# Fitting a minibinder to ribonuclease P protein component 4

The surface this binder covers is a patch of strands and loops on ribonuclease P protein component 4 from Methanomassiliicoccales, where nonpolar side chains lie among charged ones. The binder is a helical protein of 94 residues. All structures and outcomes here are computed by a prediction model, and none comes from an assay.

Target: MAKRRVTKKAASRIAEERMSALAEMSKTAARNGMDERAVRYVFIARMISQKTRTPMPEGFRFCKKCNTPFIPGRNCRVRLSGGRIVTTCERCNSVKRMPYSVER

Starting design: SILKELLKIFKQNPEVKKKFLKILRRAKRKLKNGESSEEAMREVIEELQNDPELQEVLWIFAEMIPSFNNDEEGEFTFFEKFIDKLIEFIEKNQ

Computed backbone of the complex, before any changes:
Amino acid sequence: MAKRRVTKKAASRIAEERMSALAEMSKTAARNGMDERAVRYVFIARMISQKTRTPMPEGFRFCKKCNTPFIPGRNCRVRLSGGRIVTTCERCNSVKRMPYSVER
Amino acid sequence: SILKELLKIFKQNPEVKKKFLKILRRAKRKLKNGESSEEAMREVIEELQNDPELQEVLWIFAEMIPSFNNDEEGEFTFFEKFIDKLIEFIEKNQ
């Protein structure tokens, strides 16, 4: 009885805990050079996020194209160009640009 | 809060705080010596991402930059004010 009765709030909390664990595992795998495992962990976290409509962990940065968990200087490069903060995923070469100043 | 995240990192690793302060103080000196804001900021980003202990600080630093842009019209002075306020915050929360 009690094990079957999972409220929406409890299910969301379980999802958040699982996704946070996967995010940490993905970063650990990436630091150890286990890139395919790291990508798989991010993929599973994103599937949980979509299924439960729970946002990805706050502050967790990853490549939305190839699911690489970002570790700057190792599998992505962060640079400043043209008034933007530019992050390049070194696994799939996708580029994210975030402006930081008003263009003149 | 992103500032709470920064303080949590410093509590767990006081050496990270010391390293970050050194980088910020160096950037401030370069700005006073006439280096452009973009060049000084680029150098901070490079120093942060090339040190394995500072990579999480890089994300926090990068996320704070756009939020400072709302109130300032001068791009040249915005980064120096940002650096000053960040140093003050870190020193105040020892």
């Amino acid at each position: 009885m009690a094990k079957r009765r999972v409220t929406k709030k409890a299910a969301s909390r379980i999802a958040e805990e699982r996704m946070s664990a996967l995010a940490e595992m993905s970063k650990t795998a990436a630091r150890n050079g286990m890139d395919e495992r790291a990508v798989r962990y991010v993929f599973i976290a994103r599937m949980i996020s979509q299924k439960t409509r729970t946002p990805m962990p706050e502050g967790f940065r990853f490549c939305k194209k190839c699911n690489t968990p970002f570790i700057p200087g190792r599998n992505c490069r962060v640079r400043l160009s043209g008034g933007r903060i530019v992050t390049t995923c070194e696994r799939c070469n996708s580029v994210k640009r975030m402006p930081y100043s008003v263009e003149r | 809060s992103i500032l709470k995240e920064l303080l949590k990192i410093f509590k767990q690793n006081p050496e990270v705080k010391k390293k970050f302060l050194k980088i910020l103080r160096r950037a401030k000196r370069k700005l006073k010596n006439g280096e452009s804001s973009e060049e000084a900021m680029r150098e901070v980003i490079e120093e942060l991402q090339n040190d394995p202990e500072l990579q999480e600080v890089l994300w926090i630093f990068a996320e704070m930059i756009p939020s400072f842009n709302n109130d300032e019209e001068g791009e040249f002075t915005f980064f120096e004010k940002f650096i000053d306020k960040l140093i003050e915050f870190i020193e105040k929360n020892q």

Each candidate mutates the working design, the best binder so far, and is compared with it. Mutations always refer to binder residues.

## 1. E46R and L58Y

Problem: E46, in helix 3, forms a salt bridge with target R77, while L58, in helix 4, rests on target P72 and V78. How do E46R and L58Y affect recognition?

Solution: Predicted recognition suffers badly, and both are dropped. No reliable binding pose emerges. Arginine may repel R77 and tyrosine may crowd the leucine's site, but their effects cannot be separated.

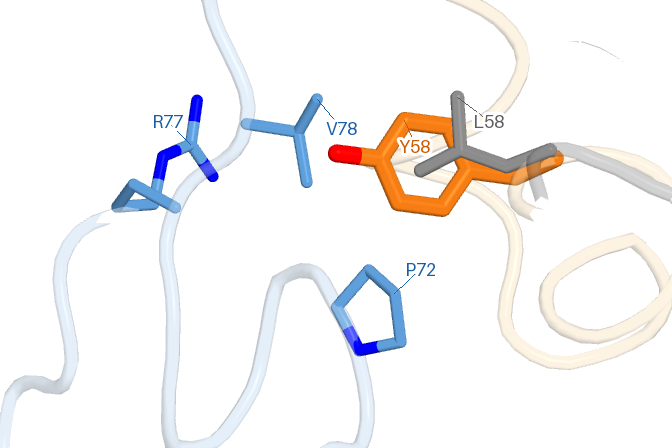
L58Y is overlaid on the earlier pose near target P72, R77 and V78, with the old side chain gray, the new one orange and target residues blue. The close-ups each come from a single predicted structure, whose polar contacts are dashed; only those that persist from model to model count as bonds in the text.

## 2. M41L, P66D and N69R

Problem: M41, in helix 3, touches target L80, and P66, in helix 4, touches target M98. Loop residue N69 lies against target Y100 and S101, hydrogen bonding to the Y100 backbone. Predict the consequence of M41L, P66D and N69R for engagement.

Solution: Engagement is expected to be far weaker, so none is kept. The model cannot place the binder with confidence. A charged aspartate against nonpolar M98 is a plausible cause, though it is not tested alone.

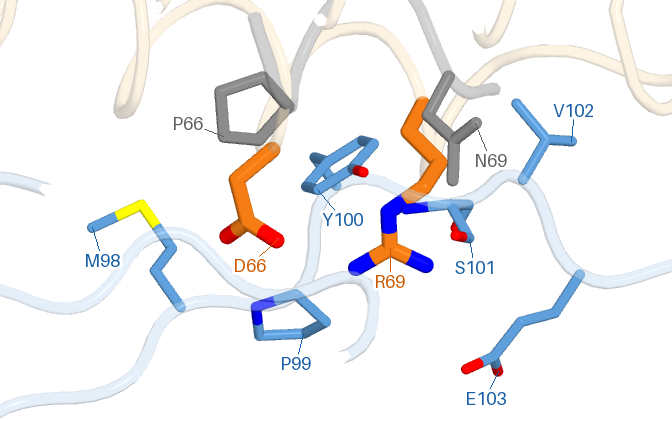
N69R and P66D are shown with target M98 through E103.

## 3. F10I and A62I

Problem: F10, in helix 1, has no lasting target contact, and A62, in helix 4, touches target I85. Do F10I and A62I strengthen, weaken or preserve binding?

Solution: They strengthen it, by this estimate, and both enter the working design. I62 reaches target V78 as well as I85, while I10 stays off the interface. The larger side chain probably fills nonpolar space that alanine leaves open, although F10I could contribute through the fold.

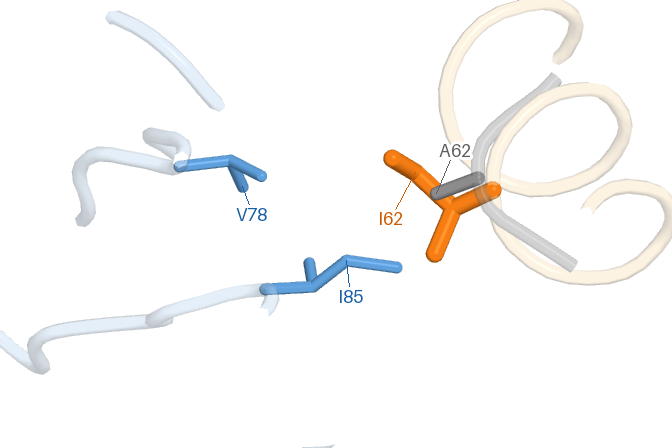
A62I is shown with target V78 and I85.

## 4. Q49N and I65A

Problem: Q49, in helix 3, lies against target R77 and V78 and hydrogen bonds to the V78 backbone. I65, in helix 4, meets target Y100. Would Q49N and I65A help or hurt?

Solution: They are predicted to hurt greatly and are discarded. There is no dependable pose to inspect. Both shorten a side chain, so asparagine may fall short of the backbone and alanine may leave a gap beside Y100.

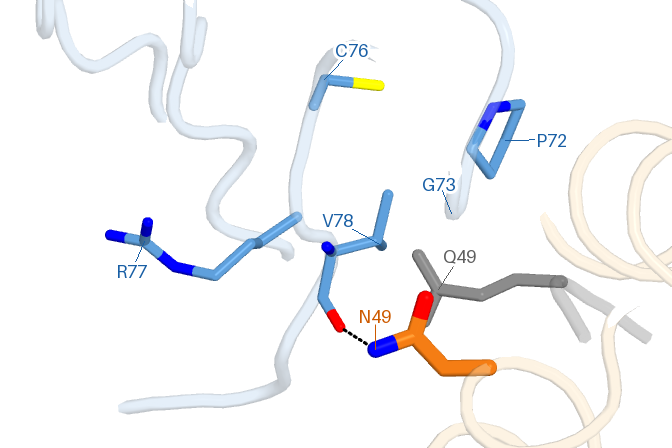
Q49N is shown with target P72, G73, C76, R77 and V78.

## 5. E38V, E46N and E56T

Problem: In helix 3, E38 hydrogen bonds to target Y100 and E46 pairs with target R77. E56, in helix 4, grazes target K27. Do E38V, E46N and E56T undermine what the working design does well?

Solution: Yes, predicted binding falls, and they are set aside. V38 only brushes target L80 and Y100, and N46 and T56 make no stable contact, although binder R42 gains packing on L80. The polar contacts lost together may outweigh that gain.

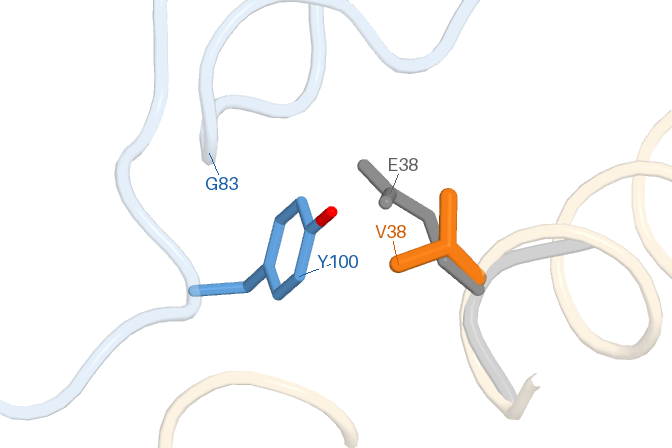
E38V is shown with target G83 and Y100.

## 6. E38L and E63Y

Problem: E38 hydrogen bonds to target Y100, and E63, in helix 4, forms a salt bridge with target R61. What do E38L and E63Y do to recognition?

Solution: Modelled recognition looks essentially the same, and the working design stands. Y63 hardly reaches R61, but L38 settles against target L80, and binder R42 adds packing and a backbone hydrogen bond there. These new contacts may offset the lost ones.

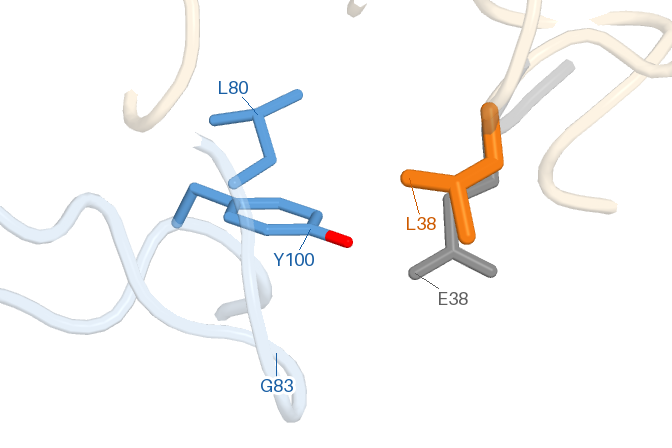
E38L is shown with target L80, G83 and Y100.

## 7. I45F and Q55Y

Problem: I45, in helix 3, sits on target V78 and L80. Q55, in helix 4, touches target P72 and hydrogen bonds to its backbone. Predict how I45F and Q55Y change engagement.

Solution: Predicted engagement is weaker, and neither is retained. F45 extends to target R79 and I85, and Y55 contacts target R31, I71 and P72, with a hydrogen bond to R31. However, the bonds to the P72 backbone and from binder E38 to target Y100 disappear. The bulky rings may touch more while fitting less well.

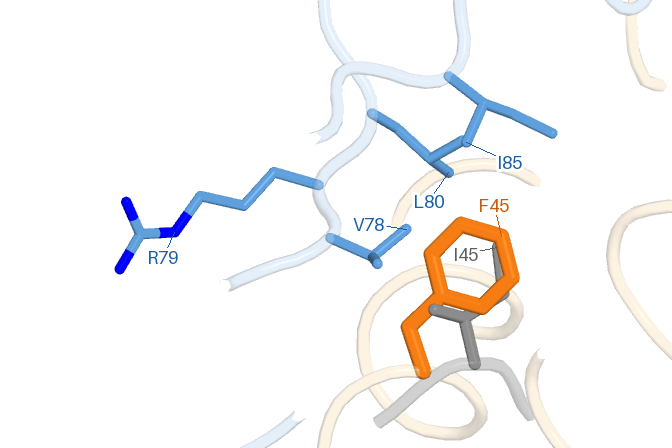
I45F is shown with target V78, R79, L80 and I85.

## 8. Q55T

Problem: Q55 both packs against target P72 and bonds to its backbone. Does Q55T strengthen, weaken or preserve binding?

Solution: It preserves binding, by this estimate, and is not adopted. T55 still touches P72 without the hydrogen bond, which suggests that bond is dispensable. Elsewhere, binder N70 reaches target V102 and binder L58 leaves target V78.

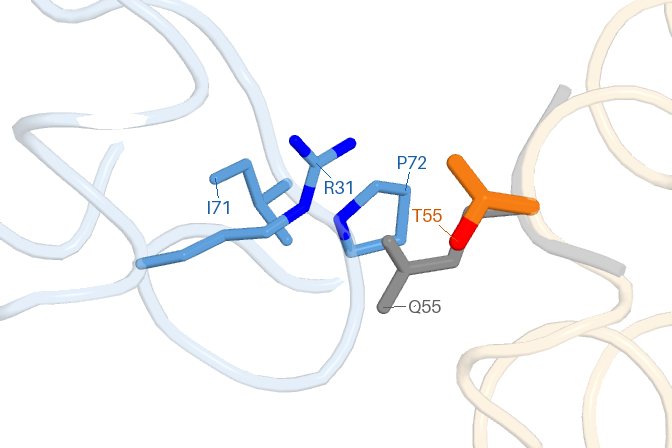
Q55T is shown with target R31, I71 and P72.

## 9. I45K

Problem: I45 covers the nonpolar target residues V78 and L80. Would I45K help or hurt the interaction?

Solution: It hurts severely in the prediction and is rejected. The binder takes a different pose, in which K45 touches L80 but not V78. Burying a charge among these hydrocarbon side chains is probably too costly.

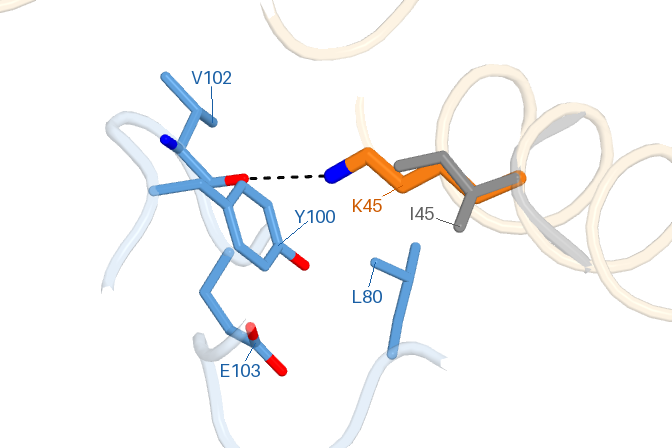
An overlay shows I45K with target L80, Y100, V102 and E103.

## 10. Q49V

Problem: Q49 lies along target R77 and V78, hydrogen bonding to the V78 backbone. Does Q49V undermine the working design?

Solution: Yes, expected binding drops sharply, and glutamine stays. The model finds no convincing pose. Valine is short and its side chain cannot hydrogen bond. Together with the Q49N candidate, this suggests that the site needs both reach and a polar tip.

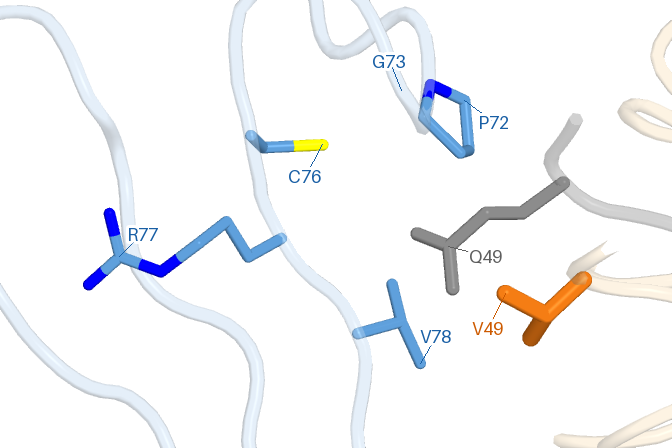
Q49V is shown with target P72, G73, C76, R77 and V78.

## 11. M41L, E75L and F76D

Problem: M41 touches target L80. In helix 5, E75 skims target S101 and F76 makes no consistent target contact. How do M41L, E75L and F76D affect recognition?

Solution: Predicted recognition improves, and all three are carried forward. L41 keeps L80, both new leucines contact target Y100, and D76 stays off the interface. Nonpolar cover for the tyrosine ring is a plausible reason, though no mutation is isolated.

Other contacts shift too. Binder E5 pairs with target R61, W59 reaches target T87, and I62 trades target V78 for M98. Binder E46 loses its salt bridge to target R77, which therefore seems optional.

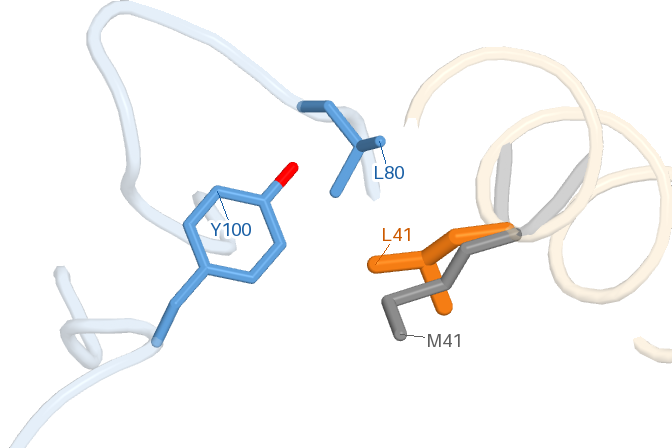
M41L is shown with target L80 and Y100.

## 12. L58A, I62N and F68Q

Problem: In helix 4, L58 touches target P72 and V78, I62 touches target I85 and M98, and F68 has no regular target contact. Predict the effect of L58A, I62N and F68Q on engagement.

Solution: Far weaker engagement is expected, and the working design is unchanged. No trustworthy pose is found. Removing so much nonpolar surface from one helix probably harms the interface, the fold or both.

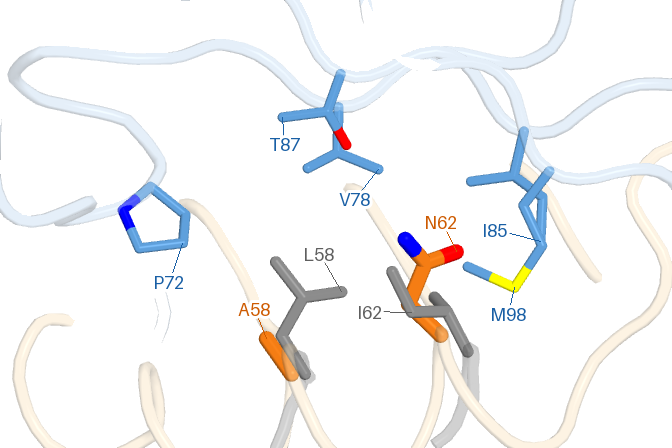
I62N and L58A are overlaid on the earlier pose with target P72, V78, I85, T87 and M98.

## 13. Q55H

Problem: Q55 still rests on target P72 and bonds to its backbone. Does Q55H strengthen, weaken or preserve binding?

Solution: It strengthens binding, by this estimate, and joins the working design. H55 touches P72 without the hydrogen bond. Its compact ring may suit the proline, but the contacts do not explain the gain. Binder E56 loses a salt bridge to target K27, L58 leaves target V78, and E5 nears the like-charged target E58.

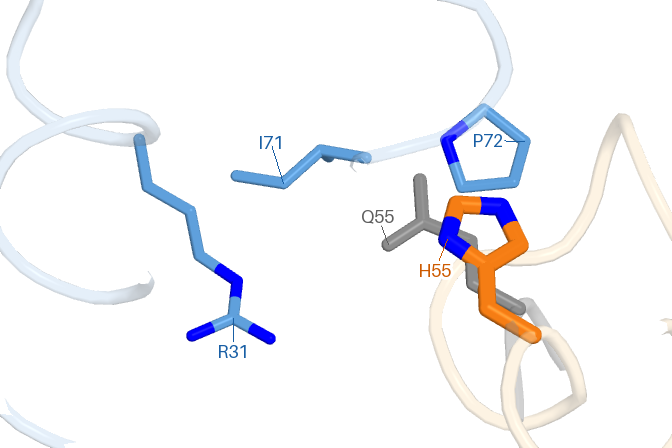
Q55H is shown with target R31, I71 and P72.

## 14. E63D and G74S

Problem: E63 pairs with target R61 and touches target M98, while loop residue G74 grazes target S101. Would E63D and G74S help or hurt?

Solution: They hurt, according to the model, and are left out. D63 keeps the salt bridge but loses M98 and sits near target E58, and S74 has no persistent contact. Binder E5 also loses target R61, and I45 loses target L80. The shorter acid may place its charge less well, though G74S could alter the loop.

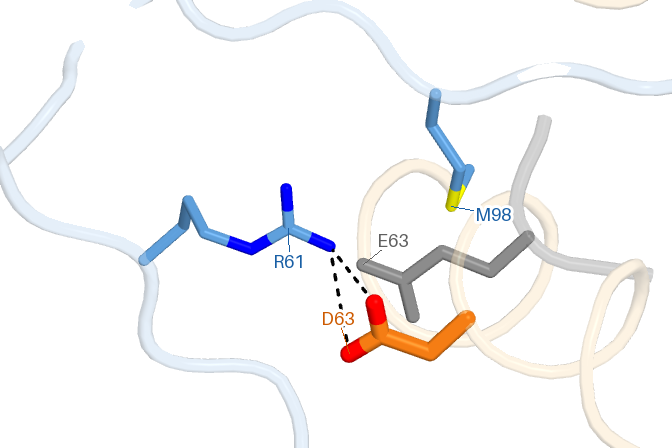
E63D is shown with target R61 and M98.

## 15. N69R

Problem: N69 now only brushes target Y100 and S101. Does N69R undermine the working design?

Solution: No, predicted binding keeps pace, and asparagine is retained. R69 lies more fully against both residues, to no evident benefit. Since N69R is tolerated here and M41L is already in place, P66D becomes the likeliest cause of candidate 2's result, although the surrounding sequence differs.

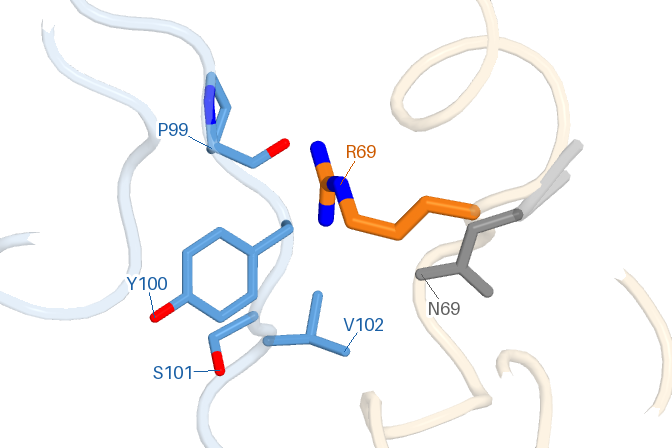
N69R is shown with target P99, Y100, S101 and V102.

## 16. H55K, L58D and E63D

Problem: H55 and L58 both touch target P72, and E63 contacts target R61 and M98. What do H55K, L58D and E63D do to recognition?

Solution: Predicted recognition suffers greatly, and none is kept. The binder has no well-defined pose. Charges beside the nonpolar proline are a likely burden, and E63D may add to it.

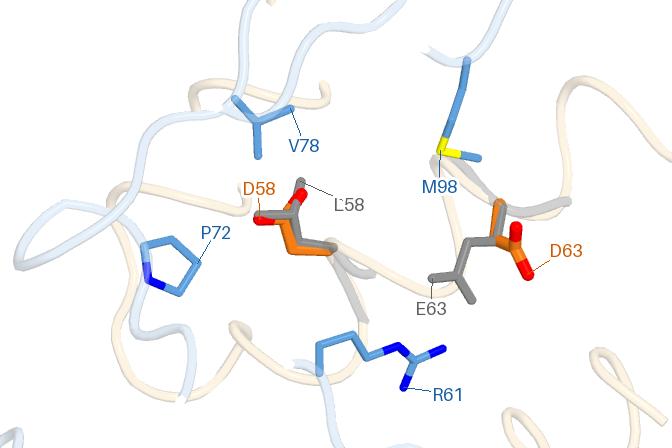
E63D and L58D are overlaid on the earlier pose with target R61, P72, V78 and M98.

## What the target wants

The best design is candidate 13, carrying F10I, M41L, Q55H, A62I, E75L and F76D. It is predicted to bind far better than the start, with a confidently modelled interface.

Final design: SILKELLKIIKQNPEVKKKFLKILRRAKRKLKNGESSEEALREVIEELQNDPELHEVLWIFIEMIPSFNNDEEGLDTFFEKFIDKLIEFIEKNQ

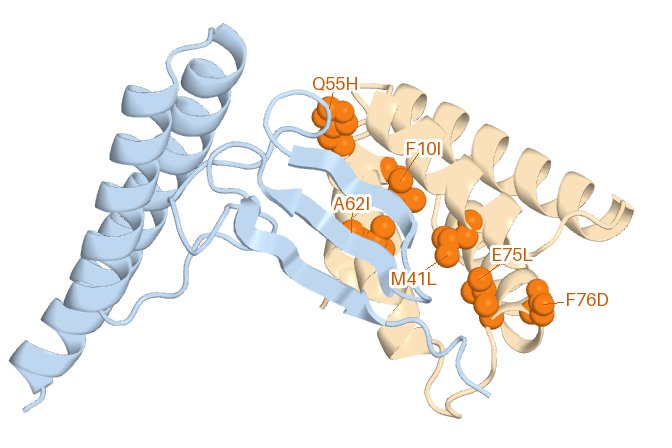
The final complex shows the target in pale blue, the binder in pale orange and side chains that differ from the start as orange spheres.

The predictions favor a largely nonpolar face on helices 3 and 4. Binder I45 and I62 cover target V78, L80, I85 and M98, with P66 also on M98. Binder L41, I65 and L75 gather around target Y100, and H55 and L58 meet target P72. W59, never mutated here, spans target R61, F70, P72, C76, V78 and T87.

Among polar residues, they favor glutamine at binder position 49, reaching the target V78 backbone. Glutamate at 63 suits target R61, though that salt bridge can apparently be traded for other contacts. Position 69 accepts asparagine or arginine.

The clearest things to avoid are lysine at 45 and valine at 49. Combined mutations also warn, less certainly, against charge at 58 or 66, smaller replacements at 58, 62, 63 or 65, and bulky rings at 45 or 58.